# Reading the interface between a minibinder and a phage protein

The target is a phage protein, or possibly one domain of it. Its binding site joins two neighbouring patches: a loop between strands, and a short stretch of helix with the loop that follows.

Target sequence: MSKKYLITKVIAGEKQGFLKNVTKDGGEWINDHNEALTFLNLKDAENEKELLFSNLGAEHKDIAHIRIIEL

Starting minibinder, 84 residues long: MDARFERLARQAAALIAEIFDDPVEVEIQPLPPNPDAPEPEYNVHMQLPRNPSLAFEFDGISERILRLSIRYYERRLARLRAAA

Co-folded model of the target and the binder:
């Protein structure tokens, strides 16, 4: 019930960090997970993950991984 | 281990080494066969001694994905050089 979720991104092996803020350009990313945007339910995190992936440029879609981390 | 995969992994490392000006160290580990995967999979981990807070971790990648990653770093290096 009190589970927390974060979102991470990796592009071609390079860690981009944790989602801090949602922006029109696909988000702001930060290395410190303590400053990352926290989701309080899985559905909201999944919805945001799908949006983030859909906004990836074509060159990134095959080499990027966007994942939900449960705390 | 497949010699072609090792050659490609070292090619990716050479691109990253040039982008970050770092003598990148590469470790390649073949993974057990995955019956659901169409190609052999590997872990490729890269350490950057001059930038130790950075690490590149290609977990469970195939040759197909490695070739796409090489293209990504080739384009990145080309843009870096054009901006210089």
């Amino acid at each position: 019930m009190s589970k927390k979720y974060l979102i991470t991104k990796v592009i071609a092996g390079e860690k981009q960090g944790f989602l801090k803020n949602v922006t029109k350009d696909g988000g702001e990313w930060i290395n410190d997970h303590n400053e990352a945007l926290t989701f309080l339910n899985l559905k909201d995190a999944e919805n945001e993950k799908e949006l983030l992936f859909s906004n990836l440029g074509a060159e990134h879609k095959d080499i990027a991984h966007i994942r939900i981390i449960e705390l | 281990m497949d010699a072609r995969f090792e050659r490609l992994a070292r090619q990716a490392a050479a691109l990253i080494a040039e982008i970050f000006d770092d003598p990148v160290e590469v470790e390649i580990q073949p993974l057990p066969p995955n019956p659901d995967a169409p190609e052999p999979e590997y872990n490729v981990h890269m350490q950057l001694p001059r930038n130790p807070s950075l690490a590149f971790e290609f977990d469970g990648i195939s040759e197909r994905i490695l070739r796409l990653s090489i293209r990504y770093y080739e384009r990145r290096l080309a843009r870096l050089r054009a901006a210089a």

The target's first patch runs from Ile11 to Gln16, and its second includes Glu59, His60, Asp62 and Ile63. The starting binder meets them with its third strand and second helix. All structures and outcomes here are computed predictions, which only experiments could confirm.

## Round 1: F58Q and S69H

On the binder's third strand, Phe58 rests against the target's Ala12 and Gly13, while Ser69 on its second helix grazes target Ala12 and Ile63. What happens with glutamine and histidine in their places?

The variant ranks lower, so the starting design stays. His69 fits against Ala12 and Ile63, but Gln58 hardly reaches the target, and binder Glu57 loses its backbone hydrogen bond to Gly13. A loosened strand may outweigh the closer helix contact.

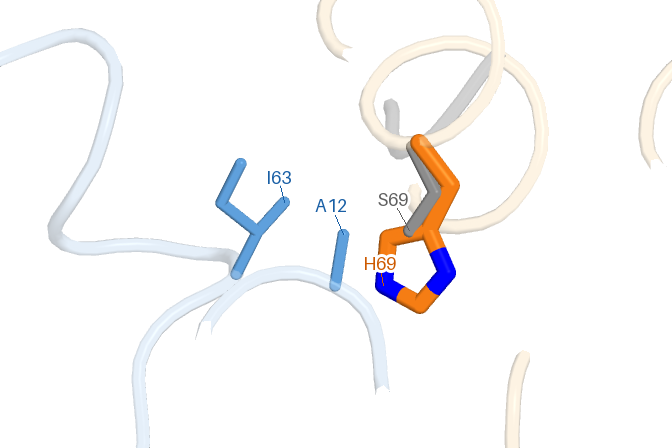
S69H near target Ala12 and Ile63, with the old side chain in gray, the new one in orange and target residues in blue. Dashes in these pictures mark polar contacts in a single prediction; a bond that most other predictions lack is treated as absent in the text.

## Round 2: F56V

Binder Phe56, also on the third strand, lies against target Gly13 and Glu14. How does the smaller valine fare?

It ranks higher, and F56V is carried forward. Val56 keeps only the Gly13 contact, while binder Arg75 now packs against target Glu59. Valine's branched side chain favors strands, which may matter more here than the ring's reach.

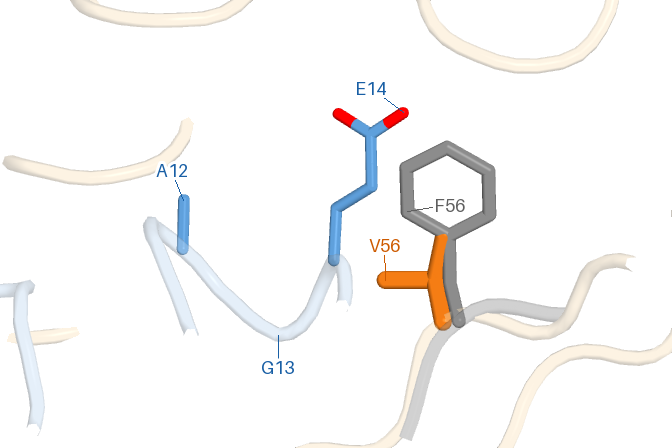
F56V beside target Ala12, Gly13 and Glu14.

## Round 3: R64I and I65M

Two binder helix residues meet target Asp62, Arg64 through a salt bridge and Ile65 through packing. Can isoleucine and methionine serve instead?

This pair ranks far lower than the best design so far. Ile64 finds no lasting partner, Met65 only brushes Asp62, and binder Leu68 leaves target Ile63. Removing the positive charge opposite an acid is a likely cost, though the substitutions are not separated.

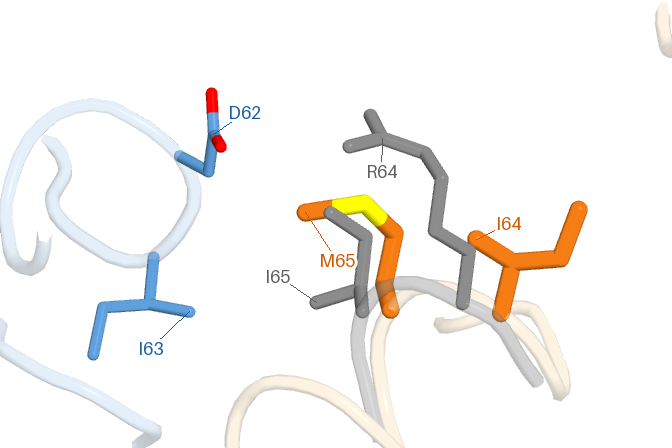
R64I and I65M near target Asp62 and Ile63.

## Round 4: F58I and S69H

Binder Phe58 covers target Ala12 and Gly13, and binder Ser69 now sits against Ala12. What if histidine at 69 comes with isoleucine at 58?

The result ranks far lower. His69 meets target Ala12 and Ile63, but Ile58 makes only faint contact, and binder Arg64, Ile65 and Leu68 lose contacts with the target's Asp62 and Ile63. The bulkier histidine may shift the helix off this patch.

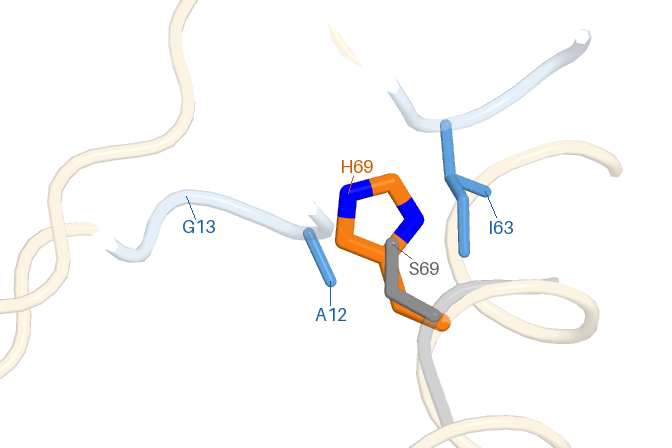
S69H with target Ala12, Gly13 and Ile63.

## Round 5: E57D and F58Q

Binder Glu57 shares a backbone hydrogen bond with target Gly13, and its neighbour Phe58 contacts target Ala12 and Gly13. Where do a shorter acid and a glutamine leave the design?

It ranks higher and becomes the best design so far. Asp57 only skims Gly13, but Gln58 holds both of the ring's contacts. Binder Ala55 gains a backbone hydrogen bond to target Lys15, and binder Arg76 packs against target Glu14, although some other helix contacts lapse. The strand may settle differently. Since F58Q also appears in round 1, its effect probably depends on its neighbours.

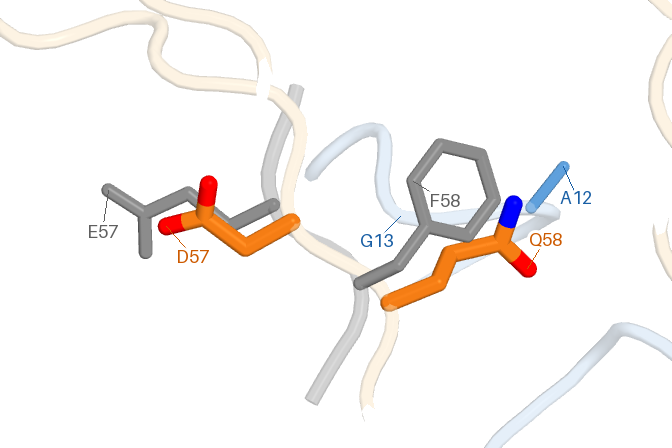
E57D and F58Q beside target Ala12 and Gly13.

## Round 6: N43D and V56I

Asn43, on the binder's second strand, has no steady contact with the target, while binder Val56 touches target Gly13. What comes of adding a charge at the first and a carbon at the second?

The design ranks higher, and both substitutions are kept. Asp43 still has no steady partner, and Ile56 stays on Gly13. New hydrogen bonds join binder Gln58 to the backbone of target Ala12, and binder Tyr72 to target Glu14 and Gln16. A subtle reseating could explain the gain, but neither substitution can take sole credit.

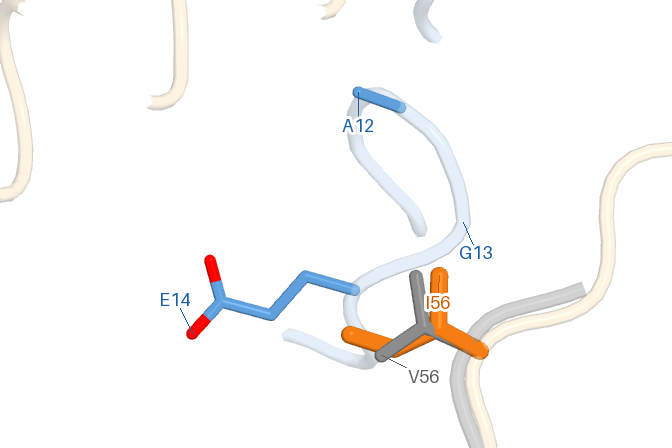
V56I near target Ala12, Gly13 and Glu14.

## Round 7: L54F and S69K

Binder Leu54, in a loop, grazes target Lys15, and binder Ser69 lightly touches target Ala12 and Ile63. How do larger side chains do at these positions?

They rank far lower, and the binder can no longer be placed confidently on the target. That leaves no contacts to interpret, although the histidine variants also suggest that position 69 has little room.

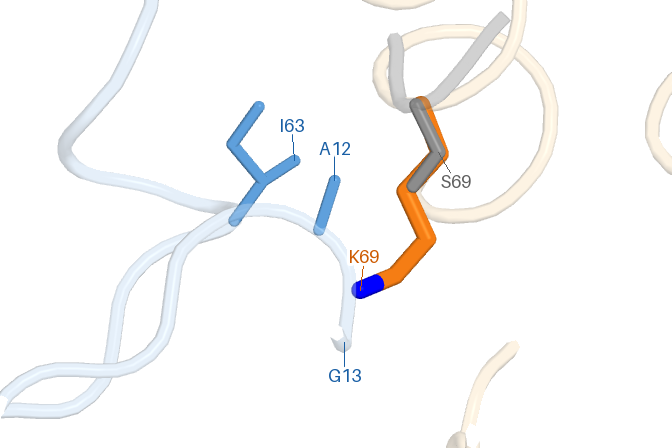
S69K with target Ala12, Gly13 and Ile63.

## Round 8: Q58P

Binder Gln58 lies against target Ala12 and Gly13 and hydrogen bonds to the Ala12 backbone. What does proline do here?

On its own, this substitution ranks lower. Pro58 touches only Gly13, and binder Tyr73 loses contact with target Glu14. Proline cannot donate a hydrogen bond and fits poorly in most strands, so either property could be responsible.

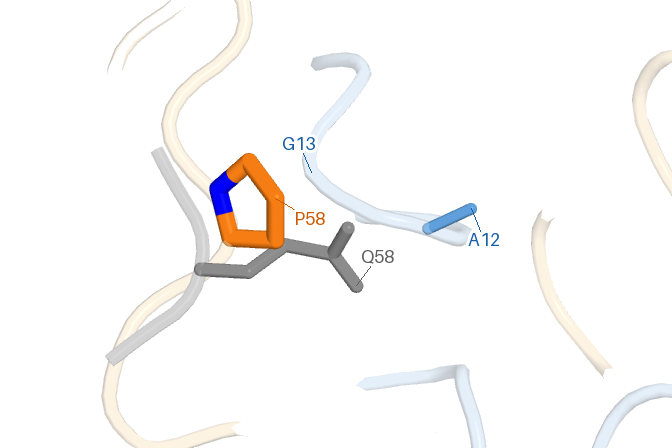
Q58P beside target Ala12 and Gly13.

## Round 9: Q58M and I65T

Binder Gln58 bonds to the backbone of target Ala12, and binder Ile65 leans on target Asp62. What if the first becomes nonpolar methionine and the second polar threonine?

Together they rank lower. Met58 contacts Ala12 without the hydrogen bond, and Thr65 meets target Ile63. Binder Asp57 gains a backbone bond to target Gly13 and a salt bridge to target Lys15, but these apparently fail to offset the losses, which include the bond from binder Tyr72 to target Gln16.

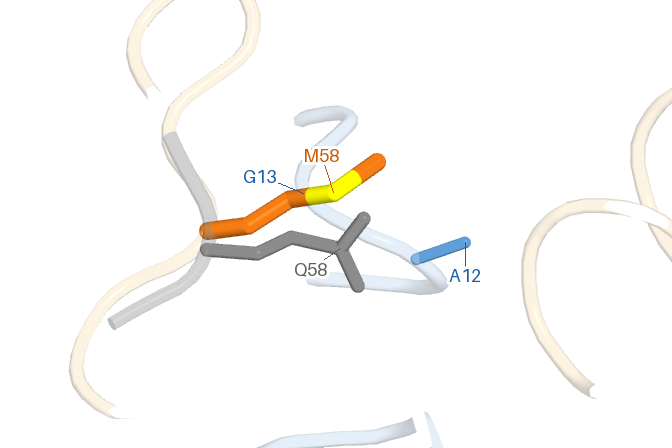
Q58M beside target Ala12 and Gly13.

## Round 10: F20N and L68Y

Phe20, on the binder's first helix, just reaches target Glu14, while Leu68 on its second packs against target Ile63. How does the design respond to asparagine and tyrosine?

It ranks far lower, with no reliable arrangement of the complex predicted. Tyrosine may crowd Ile63, or losing Phe20 may disturb the binder's own core, but there are no contacts to decide between them.

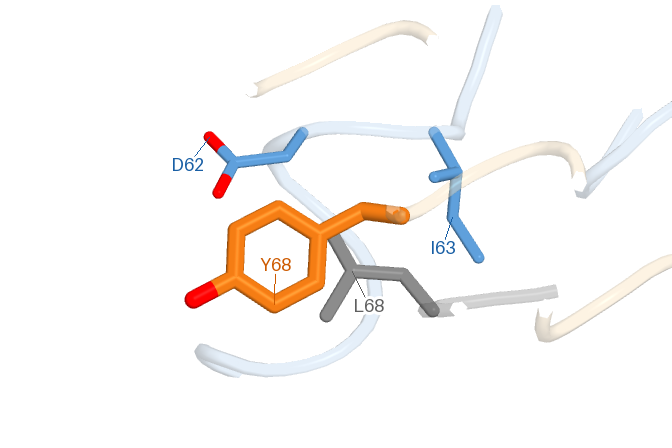
L68Y near target Asp62 and Ile63.

## Round 11: L68N and R76N

On the binder's second helix, Leu68 meets target Ile63 and Arg76 forms a salt bridge with target Glu14. Can asparagine stand in for both?

The variant ranks far lower, and its position on the target is uncertain. Short, neutral asparagine offers neither a hydrophobic surface nor a positive charge, so the helix plausibly loses its hold on both patches.

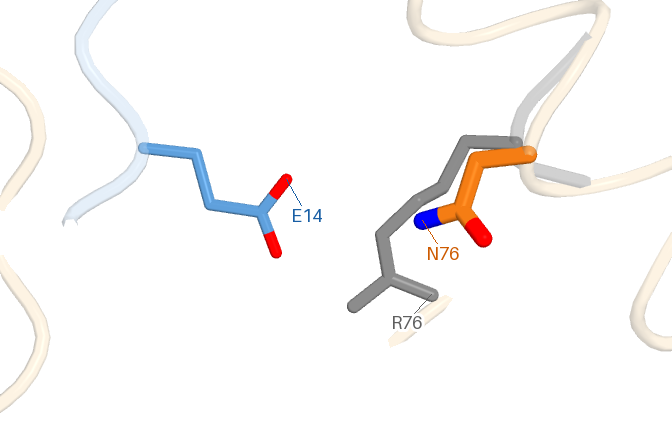
R76N near target Glu14, with the variant laid onto the earlier design's pose.

## Round 12: S53R and R64I

Binder Ser53, in a loop, brushes target Lys15, and binder Arg64 pairs with target Asp62. What happens when one position gains an arginine and the other gives it up?

The exchange ranks far lower. Arg53 still hardly touches Lys15, and Ile64 has no stable target contact. As in round 3, the missing salt bridge is the likeliest cause, and an arginine near a lysine is unlikely to compensate.

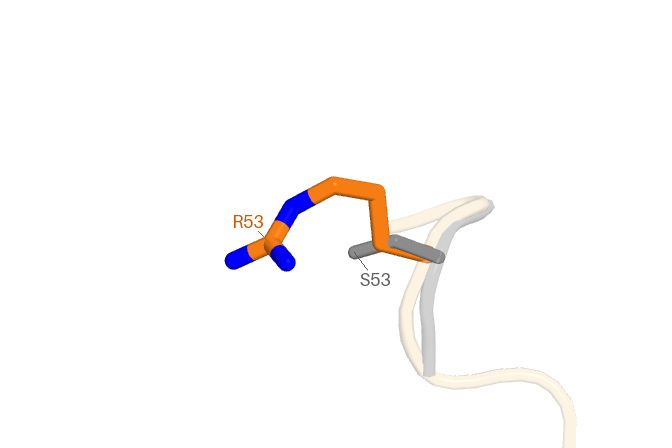
S53R, with no target residue close enough to be drawn.

## Round 13: A55F and Q58E

The backbone of binder Ala55, in the loop before the third strand, bonds to target Lys15, while binder Gln58 bonds to target Ala12. How do phenylalanine and glutamate compare?

They rank lower. Phe55 rests on Lys15 and Glu58 on Ala12, but both hydrogen bonds disappear, even as binder Asp57 gains one to target Gly13. Charged glutamate lacks glutamine's donor group, which probably makes it a poorer partner for a backbone carbonyl.

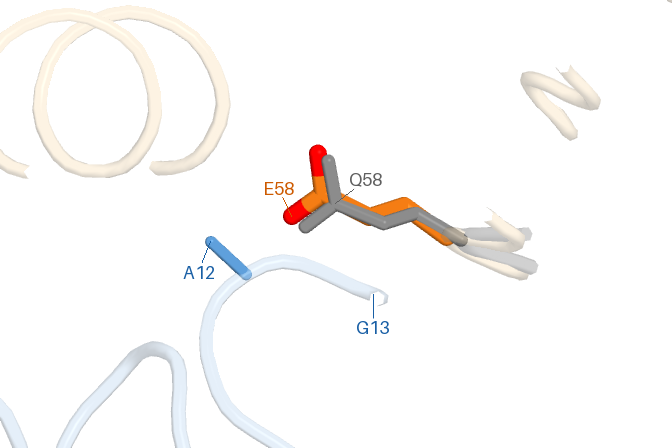
Q58E beside target Ala12 and Gly13.

## Round 14: Y72F and Y73N

On the binder helix, Tyr72 contacts target Ile11, Ala12 and Ile63 and hydrogen bonds to target Glu14 and Gln16. Its neighbour Tyr73 bonds to the Ala12 backbone and packs against Ala12 and Glu14. What follows when one loses its hydroxyl and the other its ring?

The design ranks far lower. Phe72 sits among target Ile11, His60 and Ile63 without hydrogen bonds, and Asn73 scarcely reaches Ala12. Binder Ala55 and Gln58 lose their bonds too, suggesting that the tyrosines together help seat the wider interface.

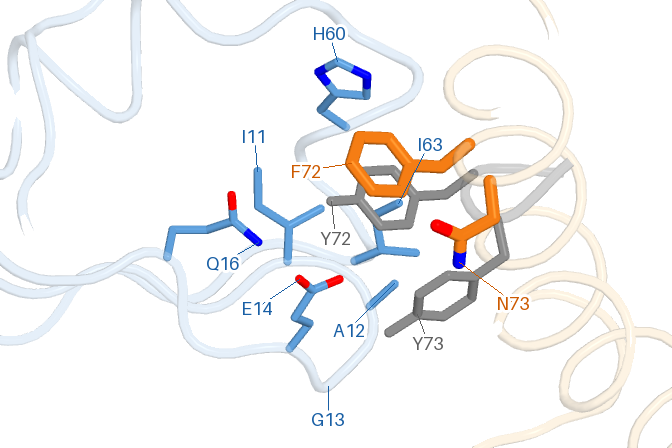
Y72F and Y73N among target Ile11, Ala12, Glu14, Gln16, His60 and Ile63.

## Round 15: A55D and I56Y

Binder Ala55 bonds through its backbone to target Lys15, and binder Ile56 lies on target Gly13. What do an acid and an aromatic ring bring?

This combination ranks lower. Asp55 forms a salt bridge with Lys15, and Tyr56 touches Gly13 while packing against and hydrogen bonding to target Glu14. However, binder Gln58 loses its bond to target Ala12. That loss may matter, but the contacts alone do not explain the result.

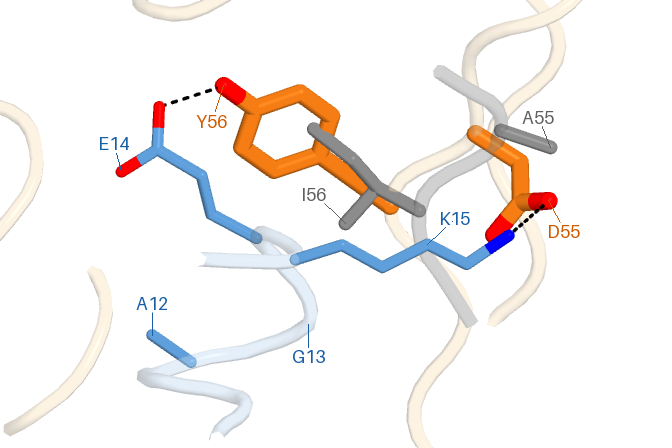
A55D and I56Y near target Ala12, Gly13, Glu14 and Lys15.

## Round 16: Y72V and R76H

Binder Tyr72 spans both patches, reaching target Ile11 and Ile63, while binder Arg76 pairs with target Glu14. Will the shorter valine and histidine suit these positions?

They rank far lower, and no dependable pose emerges. Valine probably cannot bridge the patches, and histidine, mostly neutral, is an unlikely replacement in a salt bridge.

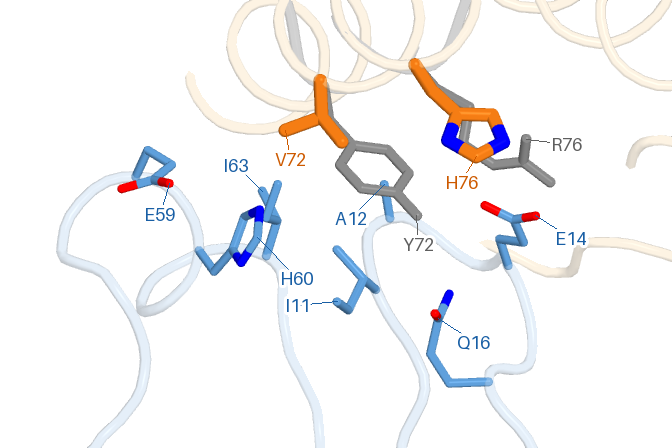
Y72V and R76H near target Ile11, Glu14, Gln16 and Ile63, with the variant laid onto the earlier design's pose.

## Round 17: I56D and I65F

Binder Ile56 touches target Gly13, and binder Ile65 touches target Asp62. What is the effect of making one acidic and the other aromatic?

The variant ranks far lower. Asp56 contacts target Val10, Gly13 and Lys15, with a backbone bond to Gly13 and a salt bridge to target Arg67, while Phe65 covers target Asp62 and Ile63. Yet binder Ala55 and Gln58 lose their hydrogen bonds. The strand seems to slip into a less favorable alignment despite its new contacts.

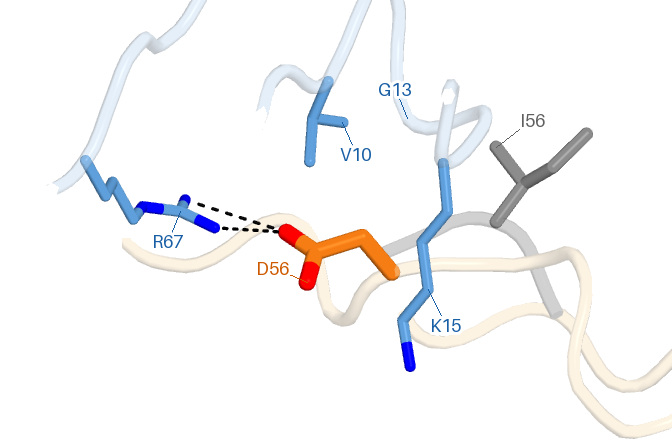
I56D near target Val10, Gly13, Lys15 and Arg67, with the old binder laid onto the new pose.

## Round 18: D57E and Q58F

Binder Asp57 grazes target Gly13, and binder Gln58 bonds to target Ala12. How do the starting residues fare in this newer setting?

Restoring them ranks lower. Glu57 regains its backbone bond to Gly13, and Phe58 covers Ala12 and Gly13, but the hydrogen bonds from binder positions 55, 58 and 72 vanish. This agrees with round 5 and suggests that the polar network is worth more than the restored contacts.

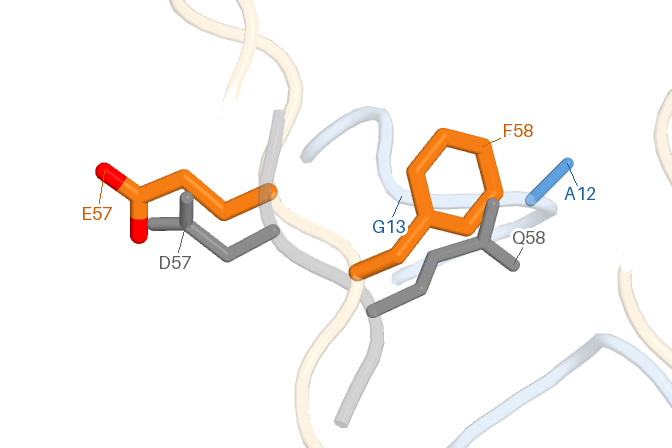
D57E and Q58F beside target Ala12 and Gly13.

## Round 19: R76Q

Binder Arg76 forms a salt bridge with target Glu14. Can glutamine, polar but uncharged, take its place?

This single substitution ranks far lower and leaves the binder without a confident placement. It isolates the importance of Arg76, most likely for its charge and reach toward Glu14, and fits rounds 11 and 16.

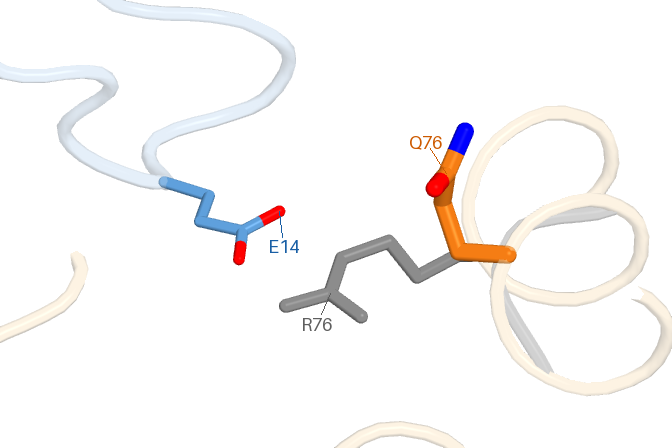
R76Q near target Glu14, with the variant laid onto the earlier design's pose.

## The design with N43D, F56I, E57D and F58Q

The best design overall comes from round 6. It ranks far higher than the start, and its interface is predicted with confidence.

Final sequence: MDARFERLARQAAALIAEIFDDPVEVEIQPLPPNPDAPEPEYDVHMQLPRNPSLAIDQDGISERILRLSIRYYERRLARLRAAA

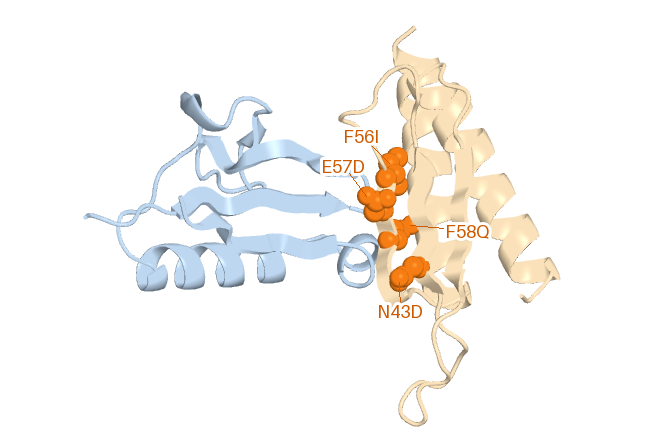
The final complex, with the target in pale blue, the binder in pale orange and side chains that differ from the start as orange spheres.

On the binder's second helix, the predictions favor arginines at 64 and 76, facing target Asp62 and Glu14. Between them, hydrophobic Ile65 and Leu68 meet target Asp62 and Ile63, while tyrosines at 72 and 73 combine packing with hydrogen bonds around target Ala12 and Glu14. Of these binder residues, only Arg76 is tested alone.

Along the binder's third strand and the loop before it, the predictions favor alanine at 55 with its backbone bonded to target Lys15, a branched hydrophobic residue at 56 over target Gly13, and aspartate at 57 together with glutamine at 58, which bonds to the target's Ala12 backbone. They disfavor removing either arginine, shrinking the tyrosines, placing proline at 58 and, in the pairs tried, enlarging position 69. New contacts tend not to pay when they displace the hydrogen bonds around the target's Ala12 loop.